Mutating a minibinder against a DUF86 domain-containing protein

The starting design is a helical minibinder of 77 residues that lies across two helices and a loop of its target, a DUF86 domain-containing protein. Nothing here is measured: all structures and outcomes are computed predictions.

Target sequence: MSEITDRDYLDHIREAVRRTVSYTEQMTYEEFLEDIKTQDAVVRNIEIIGEAIKNLSEELRNRYSEIQWKSMAGMRDKLIHHYFGVNFSIVWKVAKEELPEIIKLIEKIAEIEKKTG

Starting design: MSEERIQRLVDDFADFLREFGVSPPSREIWTSIIRETARELDEFIEAGEVTEEEAARDKEGFLNRAAQLLVRYRRAQ

Backbone model:
């Protein structure tokens, strides 16, 4: 059984972002608030992204130290609201605004690491 | 919650819904939704699950809940 590499975790991030963008692309926020299955899927993918970022090696994160790795890994923590439940306005902003910018960074890193590795 | 604070939240809800592209209802329904959300919050405060100061600092969480209630209201129509 092969070990999970940085390349594998970068691929996990890329796929999770791709799914999230696909799920919400043709949807309004009002429709998102009605769609519990999509809500759950998006939150799950944000958790997958955060976990994959946490599993990237320290060496890779140091190589790209200009990136706010801790903030990106902690995206899930911003979504939780204890007394009203999940804050879906934040989930929506992560999906529509933050993830598209994050994927640009991740794809650039993946291409560079592919060439040097 | 004071009437003055409720009216401020009513105004803020308009901006919130506009930002997220949700069509606003009549002002009467809009105000009713904010009052319902305020009642829910007051219940959490009374139960000791959140302080009044903490709740006052979390306007975005309040308005998000109001939007959920609005969508629920519309589904029931």
């Amino acid at each position: 059984m092969s070990e999970i590499t940085d390349r594998d975790y970068l691929d996990h991030i890329r796929e999770a972002v791709r799914r999230t963008v696909s799920y919400t692309e043709q949807m309004t926020y009002e429709e998102f608030l009605e769609d519990i299955k999509t809500q759950d899927a998006v939150v799950r993918n944000i958790e997958i992204i955060g976990e994959a970022i946490k599993n990237l090696s320290e060496e890779l994160r140091n190589r790209y130290s200009e990136i706010q790795w801790k903030s990106m890994a902690g995206m899930r923590d911003k979504l939780i609201h204890h007394y009203f439940g999940v804050n879906f306005s934040i989930v929506w902003k992560v999906a529509k605004e933050e993830l598209p910018e994050i994927i640009k960074l991740i794809e650039k890193i993946a291409e560079i690491e592919k060439k040097t590795g | 919650m004071s009437e003055e604070r409720i009216q401020r939240l009513v105004d803020d809800f308009a901006d919130f819904l506009r930002e997220f592209g949700v069509s606003p209802p009549s002002r009467e329904i809009w105000t009713s939704i904010i009052r319902e959300t305020a009642r829910e919050l007051d219940e959490f405060i009374e139960a000791g699950e959140v302080t009044e100061e903490e709740a006052a600092r979390d306007k975005e969480g309040f308005l998000n809940r109001a939007a959920q209630l609005l969508v629920r209201y519309r589904r029931a129509q």

In the binder's first helix, Phe20 nestles among target Tyr29, Ser89, Trp92 and Lys93. Leu41 and Phe44 of its second helix cover Tyr83 and Phe84 in the target loop. Its fourth helix runs from target Asn87 and Ser89 toward Glu30, Leu33 and Glu34. Each variant is made from and compared with the reference, the best design so far.

The first variant is F44W+D58N. Binder Phe44 rests against target Tyr83 and Phe84, while Asp58, in a binder loop, grazes Tyr83. Predicted binding is weaker, and the binder cannot be placed reliably. The larger indole may fit poorly against the target rings, but neither mutation is tested alone.

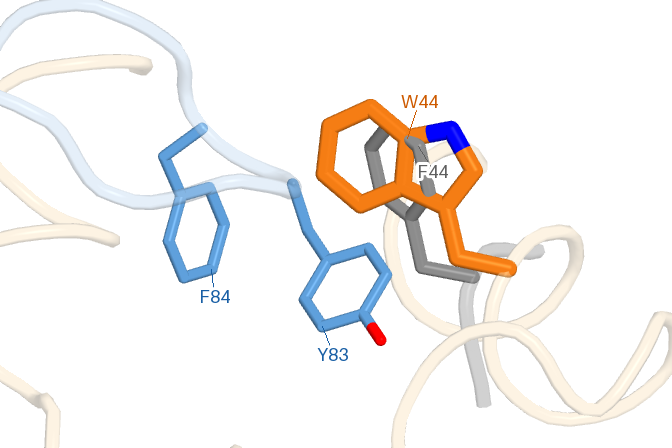
F44W beside target Tyr83 and Phe84, with the old side chain in gray, the new one in orange and target residues in blue. In every panel, a dashed line is a polar contact in that particular model; the discussion ignores those that don't recur across predictions.

T37F+E40W puts aromatic rings at two second-helix positions that only brush target Phe84. The pair is expected to reduce affinity greatly. No dependable binding arrangement emerges, perhaps because there is too little room for so much added bulk beside the target loop.

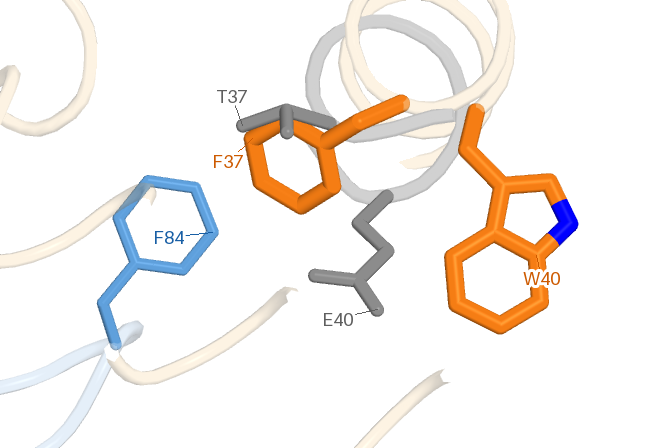
T37F+E40W near target Phe84, with the variant laid onto the reference pose.

In F20S+R74K, the residues replaced are binder Phe20, which contacts target Tyr29, Ser89, Trp92 and Lys93, and binder Arg74, which forms a salt bridge with target Glu30. Predicted affinity decreases sharply, and the binder's position becomes uncertain. Losing the ring is a plausible cause, though the lysine may contribute.

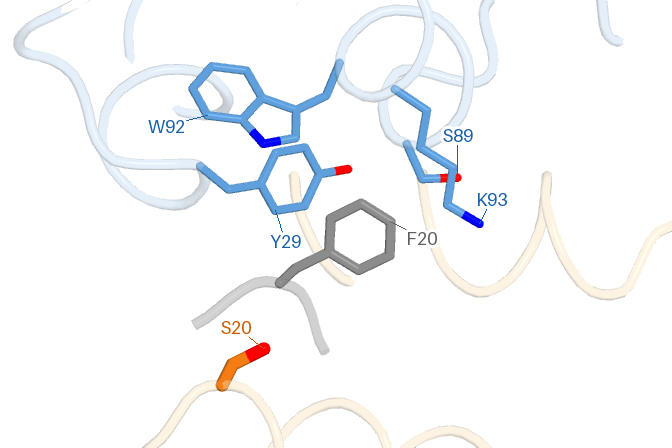
F20S among target Tyr29, Ser89, Trp92 and Lys93, with the variant laid onto the reference pose.

E43R reverses the charge of a second-helix residue that has no persistent contact with the target. The mutation is predicted to be tolerated, with no clear gain, and is not kept. Arginine finds no lasting partner either, which probably explains the indifference.

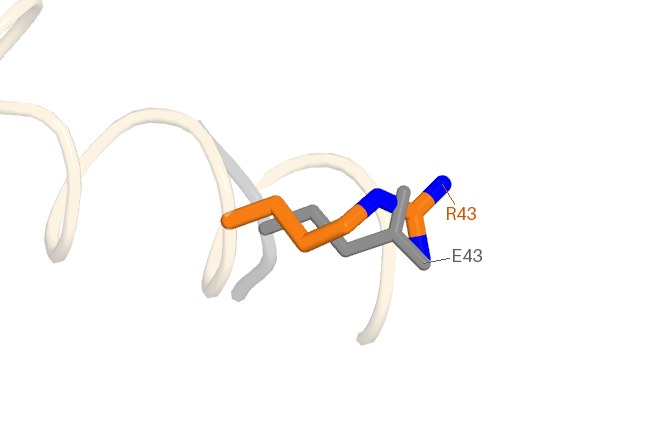
E43R, with no target residue near enough to be drawn.

E19W replaces the first-helix glutamate that forms a salt bridge with target Lys93. This variant underperforms in silico and has no trustworthy docked position. Tryptophan cannot supply the negative charge, so the result suggests that the ion pair is useful, or that a large ring fits badly here.

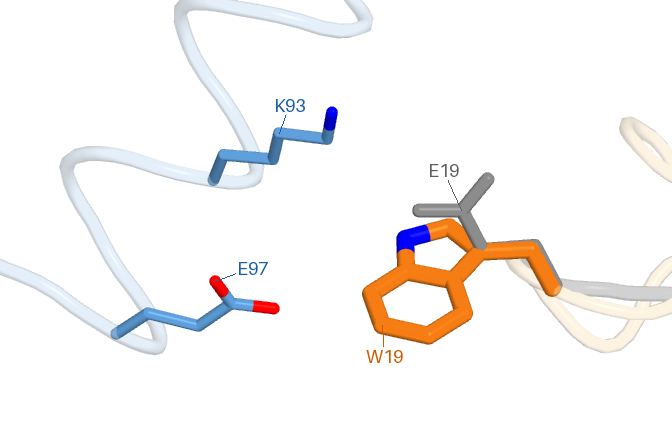
E19W with target Lys93 and Glu97.

W30R+R72A changes Trp30 in the binder's second helix and Arg72 in its fourth, neither of which consistently touches the target. Predicted binding is much stronger, and the variant becomes the reference. The new residues also lack steady target contacts. Elsewhere, binder Asn64 gains a hydrogen bond to the backbone of target Phe88, and binder Arg75 leaves target Glu34. These small shifts do not explain so large a gain. An effect on how the binder's helices settle together is possible, and neither mutation can be credited alone.

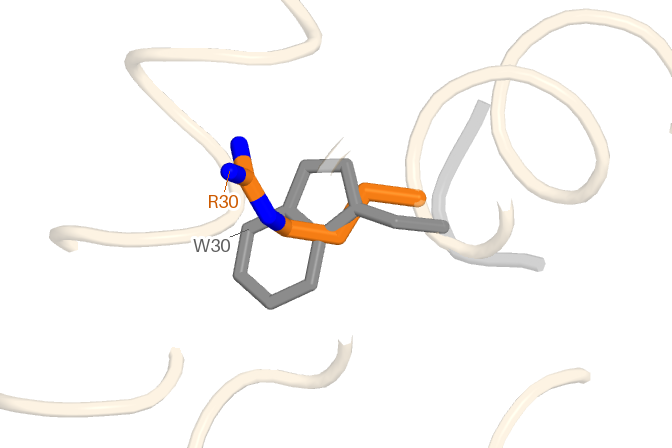
W30R, with no target residue close enough to show.

N64F alters the fourth-helix asparagine that lies against target Asn87 and Ser89 and hydrogen bonds to Tyr29 and the backbone of Phe88 and Ser89. It is predicted to be severely damaging, leaving no well-defined complex. A phenyl ring cannot make those bonds and is probably too large for the site.

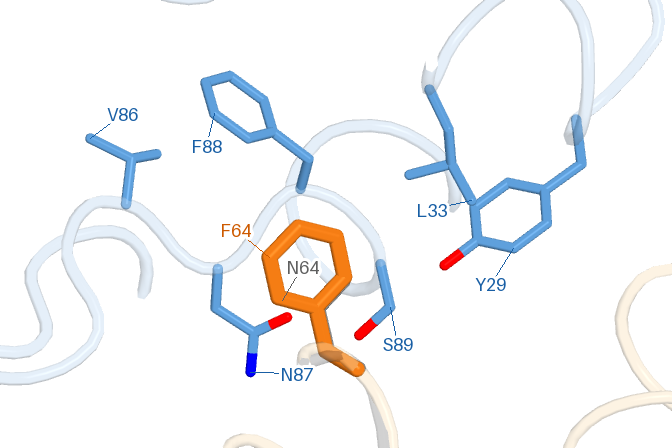
N64F with target Tyr29, Leu33, Val86, Asn87, Phe88 and Ser89.

One helical turn along, Q68Y replaces a glutamine in light contact with target Leu33 and Phe88. Predicted affinity decreases. The tyrosine only skims target Leu33 and Gln39, while binder Glu60 picks up target Ile90 and binder Val22 loses target Glu30. The ring seems to add bulk without finding a snug fit.

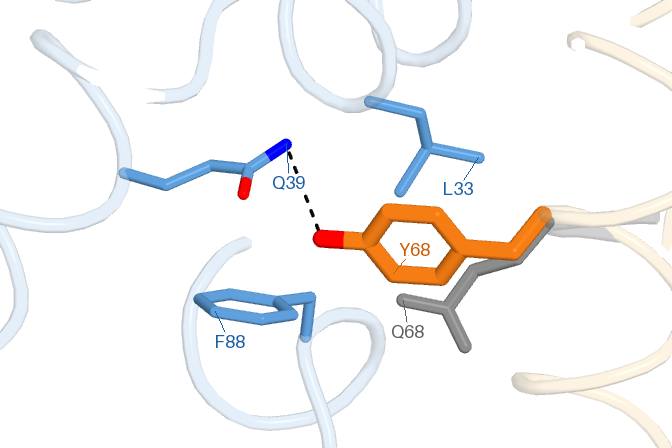
Q68Y with target Leu33, Gln39 and Phe88.

D58S+G61N changes two residues that only just reach the target, Asp58 at target Tyr83 and Gly61 at target Phe84 and Asn87. The combination is expected to reduce affinity. Both new side chains press against Tyr83, Asn61 hydrogen bonds to Asn87, and binder Thr37 meets Phe84, but binder Asn64 loses its bond to target Tyr29. The added contacts may come at the cost of a better existing arrangement.

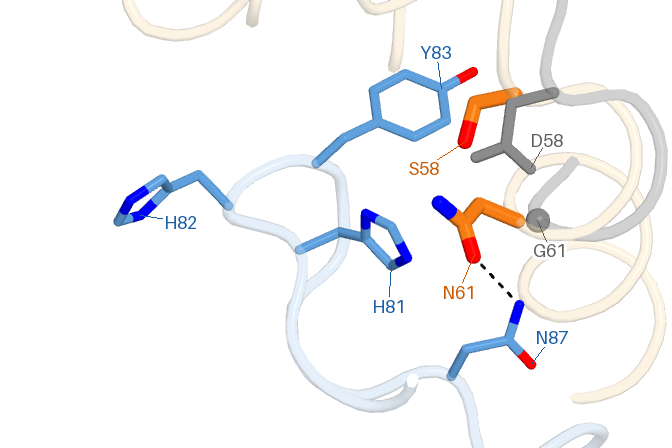
D58S+G61N with target His81, His82, Tyr83 and Asn87.

N64L substitutes a nonpolar side chain of similar size for the asparagine bonded to target Tyr29 and the backbone of Phe88 and Ser89. Predicted binding is far weaker, and no reliable pose results. Since size changes little, the likely problem is that leucine covers polar backbone groups without offering them a partner.

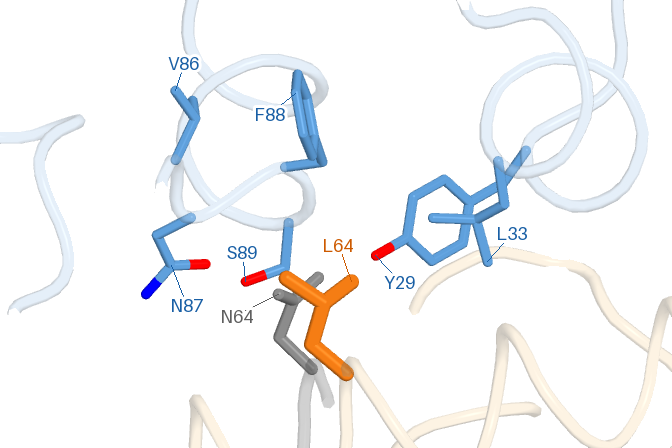
N64L with target Tyr29, Leu33, Val86, Asn87, Phe88 and Ser89.

N64S exchanges the same asparagine, with its bonds to target Tyr29 and the nearby backbone, for a shorter polar residue. This is expected to enhance affinity, and the mutation joins W30R+R72A in the reference. Ser64 hydrogen bonds to target Asn87 and the backbone of Ser89, giving up the bonds to Tyr29 and Phe88. A small hydroxyl probably satisfies this tight polar site with less crowding.

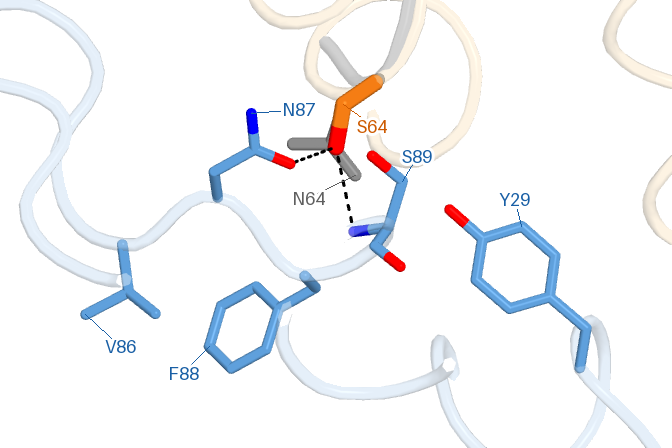
N64S with target Tyr29, Val86, Asn87, Phe88 and Ser89.

F44L removes the binder ring that lies on target Tyr83 and Phe84. Predicted affinity is essentially unchanged, and the reference keeps Phe44. Leucine touches the same target residues, although binder Phe62 loses its contact with Phe84. Hydrophobic cover appears to matter more here than aromaticity.

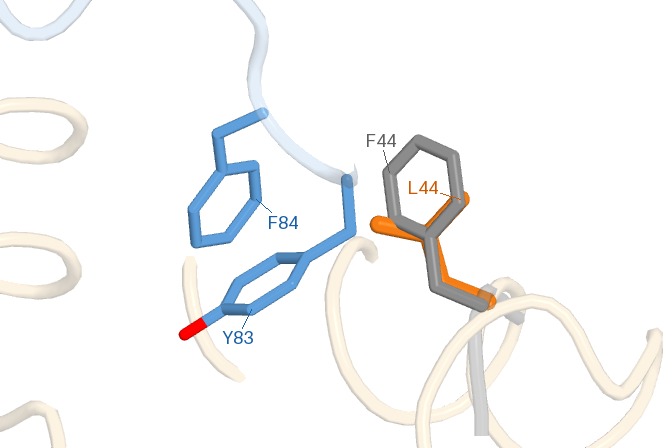
F44L against target Tyr83 and Phe84.

V22H+S64Y replaces a loop valine that leans on target Glu30 and the serine bonded to target Asn87 and Ser89. The variant underperforms badly in silico, with no settled placement on the target. Crowding by tyrosine would agree with the N64F result, but the histidine's share is unknown.

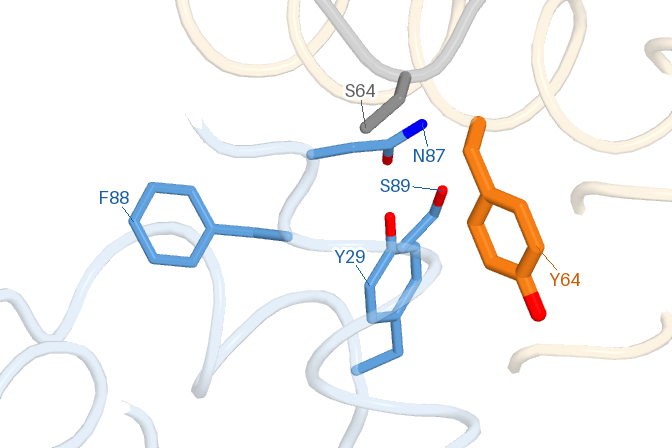
S64Y with target Tyr29, Asn87, Phe88 and Ser89.

E60W takes away a fourth-helix glutamate that, in the reference, hydrogen bonds to target Ser89 and forms a salt bridge with Lys93. The change is predicted to be damaging. Tryptophan lies against target Ile90 and Lys93, binder Val22 and Ala67 reach target Tyr29, and binder Arg75 pairs with target Glu34. These gains apparently do not repay the loss of the carboxylate's polar interactions.

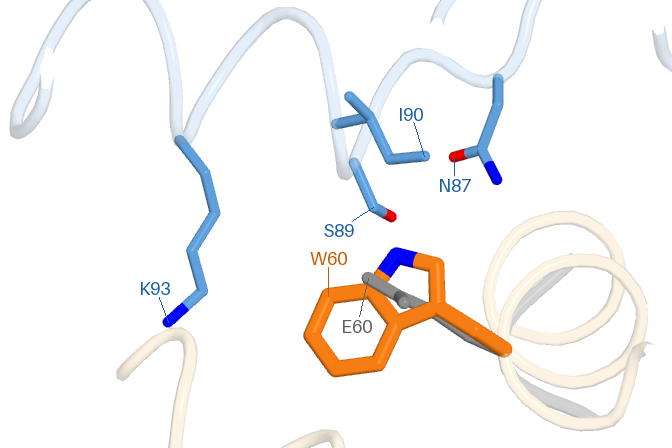
E60W with target Asn87, Ser89, Ile90 and Lys93.

F20L trims the side chain held among target Tyr29, Ser89, Trp92 and Lys93. Predicted binding is weaker. Leucine retains only Tyr29, and the salt bridge from binder Glu19 to Lys93 disappears, though binder Glu60 gains contact with target Ile90. Unlike binder position 44, this one seems to need the ring's full reach.

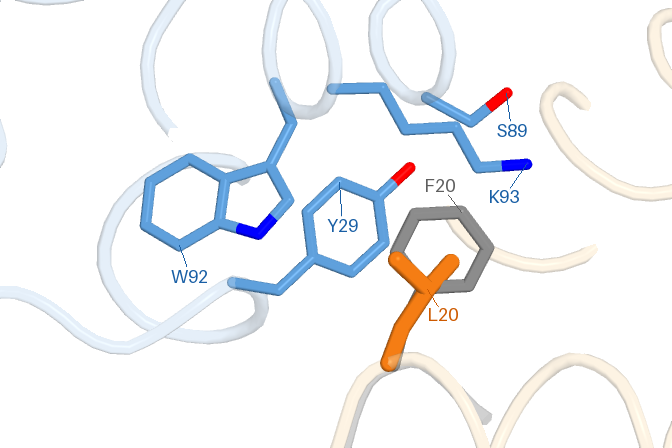
F20L among target Tyr29, Ser89, Trp92 and Lys93.

S64E puts a longer, charged side chain where serine bonds to target Asn87 and the Ser89 backbone. Predicted affinity decreases steeply. Glutamate touches target Asn87, Phe88 and Ser89 without those hydrogen bonds, suggesting a charge confined with no partner. The hold on the target loop also changes: binder Phe44 loses Tyr83, binder Phe62 loses Phe84, and binder Asp58 bonds to Tyr83 through its backbone instead of its side chain. A new salt bridge from binder Arg75 to target Glu34 does not compensate.

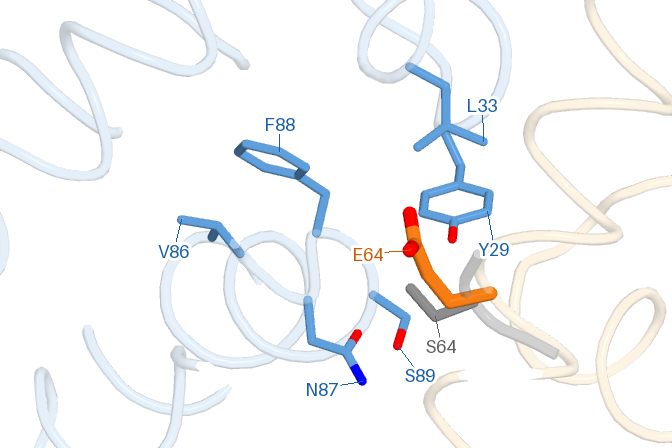
S64E with target Tyr29, Leu33, Val86, Asn87, Phe88 and Ser89.

V71Y enlarges the fourth-helix valine that sits against target Leu33 and Glu34. It underperforms the reference in silico. Tyrosine keeps the same partners, while binder Val22 gains target Tyr29, binder Glu40 gains target Phe84, and binder Asp58 loses its hydrogen bond to target Tyr83. Such distant changes hint that the ring nudges the whole binder.

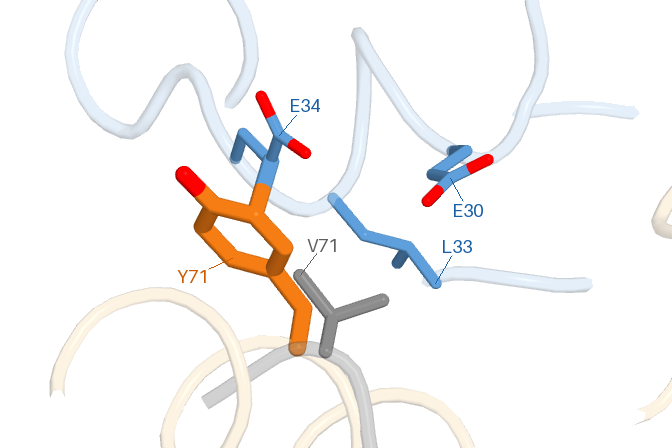
V71Y with target Glu30, Leu33 and Glu34.

E49P+Q68K changes a loop glutamate whose backbone hydrogen bonds to target His82 and a glutamine that now rests on target Phe88. Together they are predicted to be highly damaging. The binder shifts on the target, with Pro49 making no lasting contact and Lys68 bonding to target Gln39. Either a stiffened loop or the lysine's new partner could drive the move.

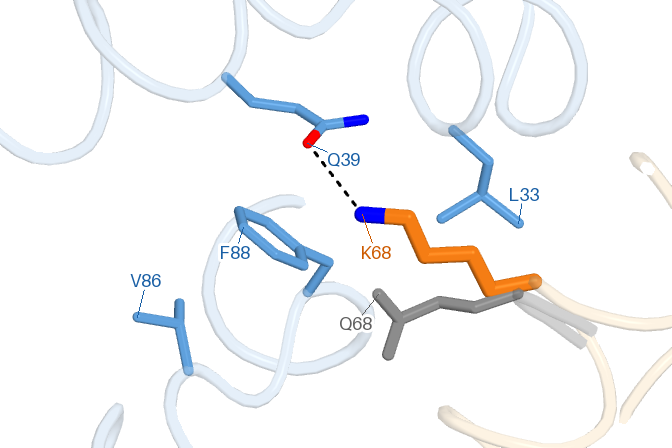
Q68K with target Leu33, Gln39, Val86 and Phe88.

V71K introduces a positive charge in place of the valine against target Leu33 and Glu34. Predicted binding is much weaker. Lysine touches target Glu30 and Glu34 and forms a salt bridge with Glu30, and binder Arg75 pairs with Glu34. However, the Leu33 contact is lost, as is the bond from binder Glu60 to target Ser89. A compact nonpolar fit seems to be worth more here than extra charge pairing.

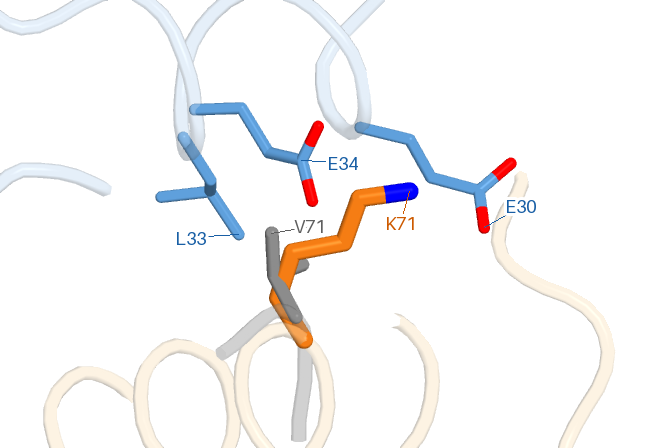
V71K with target Glu30, Leu33 and Glu34.

The best design overall carries W30R+N64S+R72A. Its predicted binding is far stronger than that of the starting design, and its interface is modelled with confidence.

Final design: MSEERIQRLVDDFADFLREFGVSPPSREIRTSIIRETARELDEFIEAGEVTEEEAARDKEGFLSRAAQLLVAYRRAQ

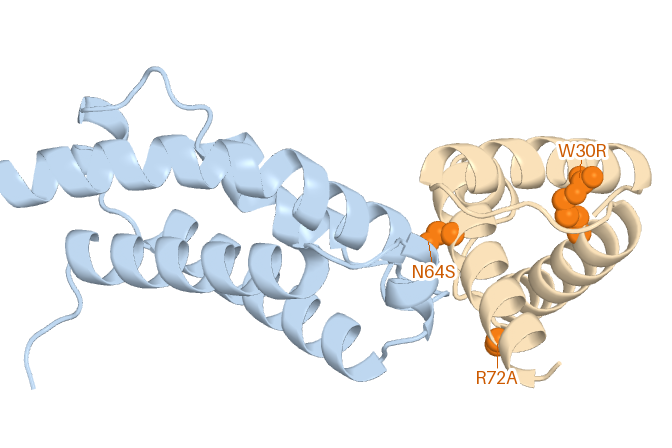
The whole final complex, with the target in pale blue, the binder in pale orange and the side chains that differ from the start as orange spheres.

The predictions favor a small polar residue at binder position 64, facing target Asn87 and the Ser89 backbone. Serine does best, ahead of asparagine, while phenylalanine, leucine and glutamate are to be avoided. Hydrophobic contacts flank this site. Binder position 20 favors phenylalanine, spanning target Tyr29, Ser89, Trp92 and Lys93. Binder Leu41, Phe44, Val50 and Phe62 cover the target's Tyr83 and Phe84 patch, with leucine an acceptable substitute at 44. Against target Leu33, binder position 71 prefers compact valine to tyrosine or lysine.

The predictions also favor keeping binder Glu19 and Glu60 opposite target Lys93. The final interface further includes binder Gln68 on target Phe88, binder Arg74 paired with target Glu30, and hydrogen bonds from binder Glu49 and Asp58 to the target loop, though their separate value is less clear. Larger aromatic residues at the interface are best avoided, since every variant that adds one loses predicted affinity, even when new contacts appear. Away from the interface, binder Arg30 and Ala72 are favored as a pair, for reasons the contacts do not reveal.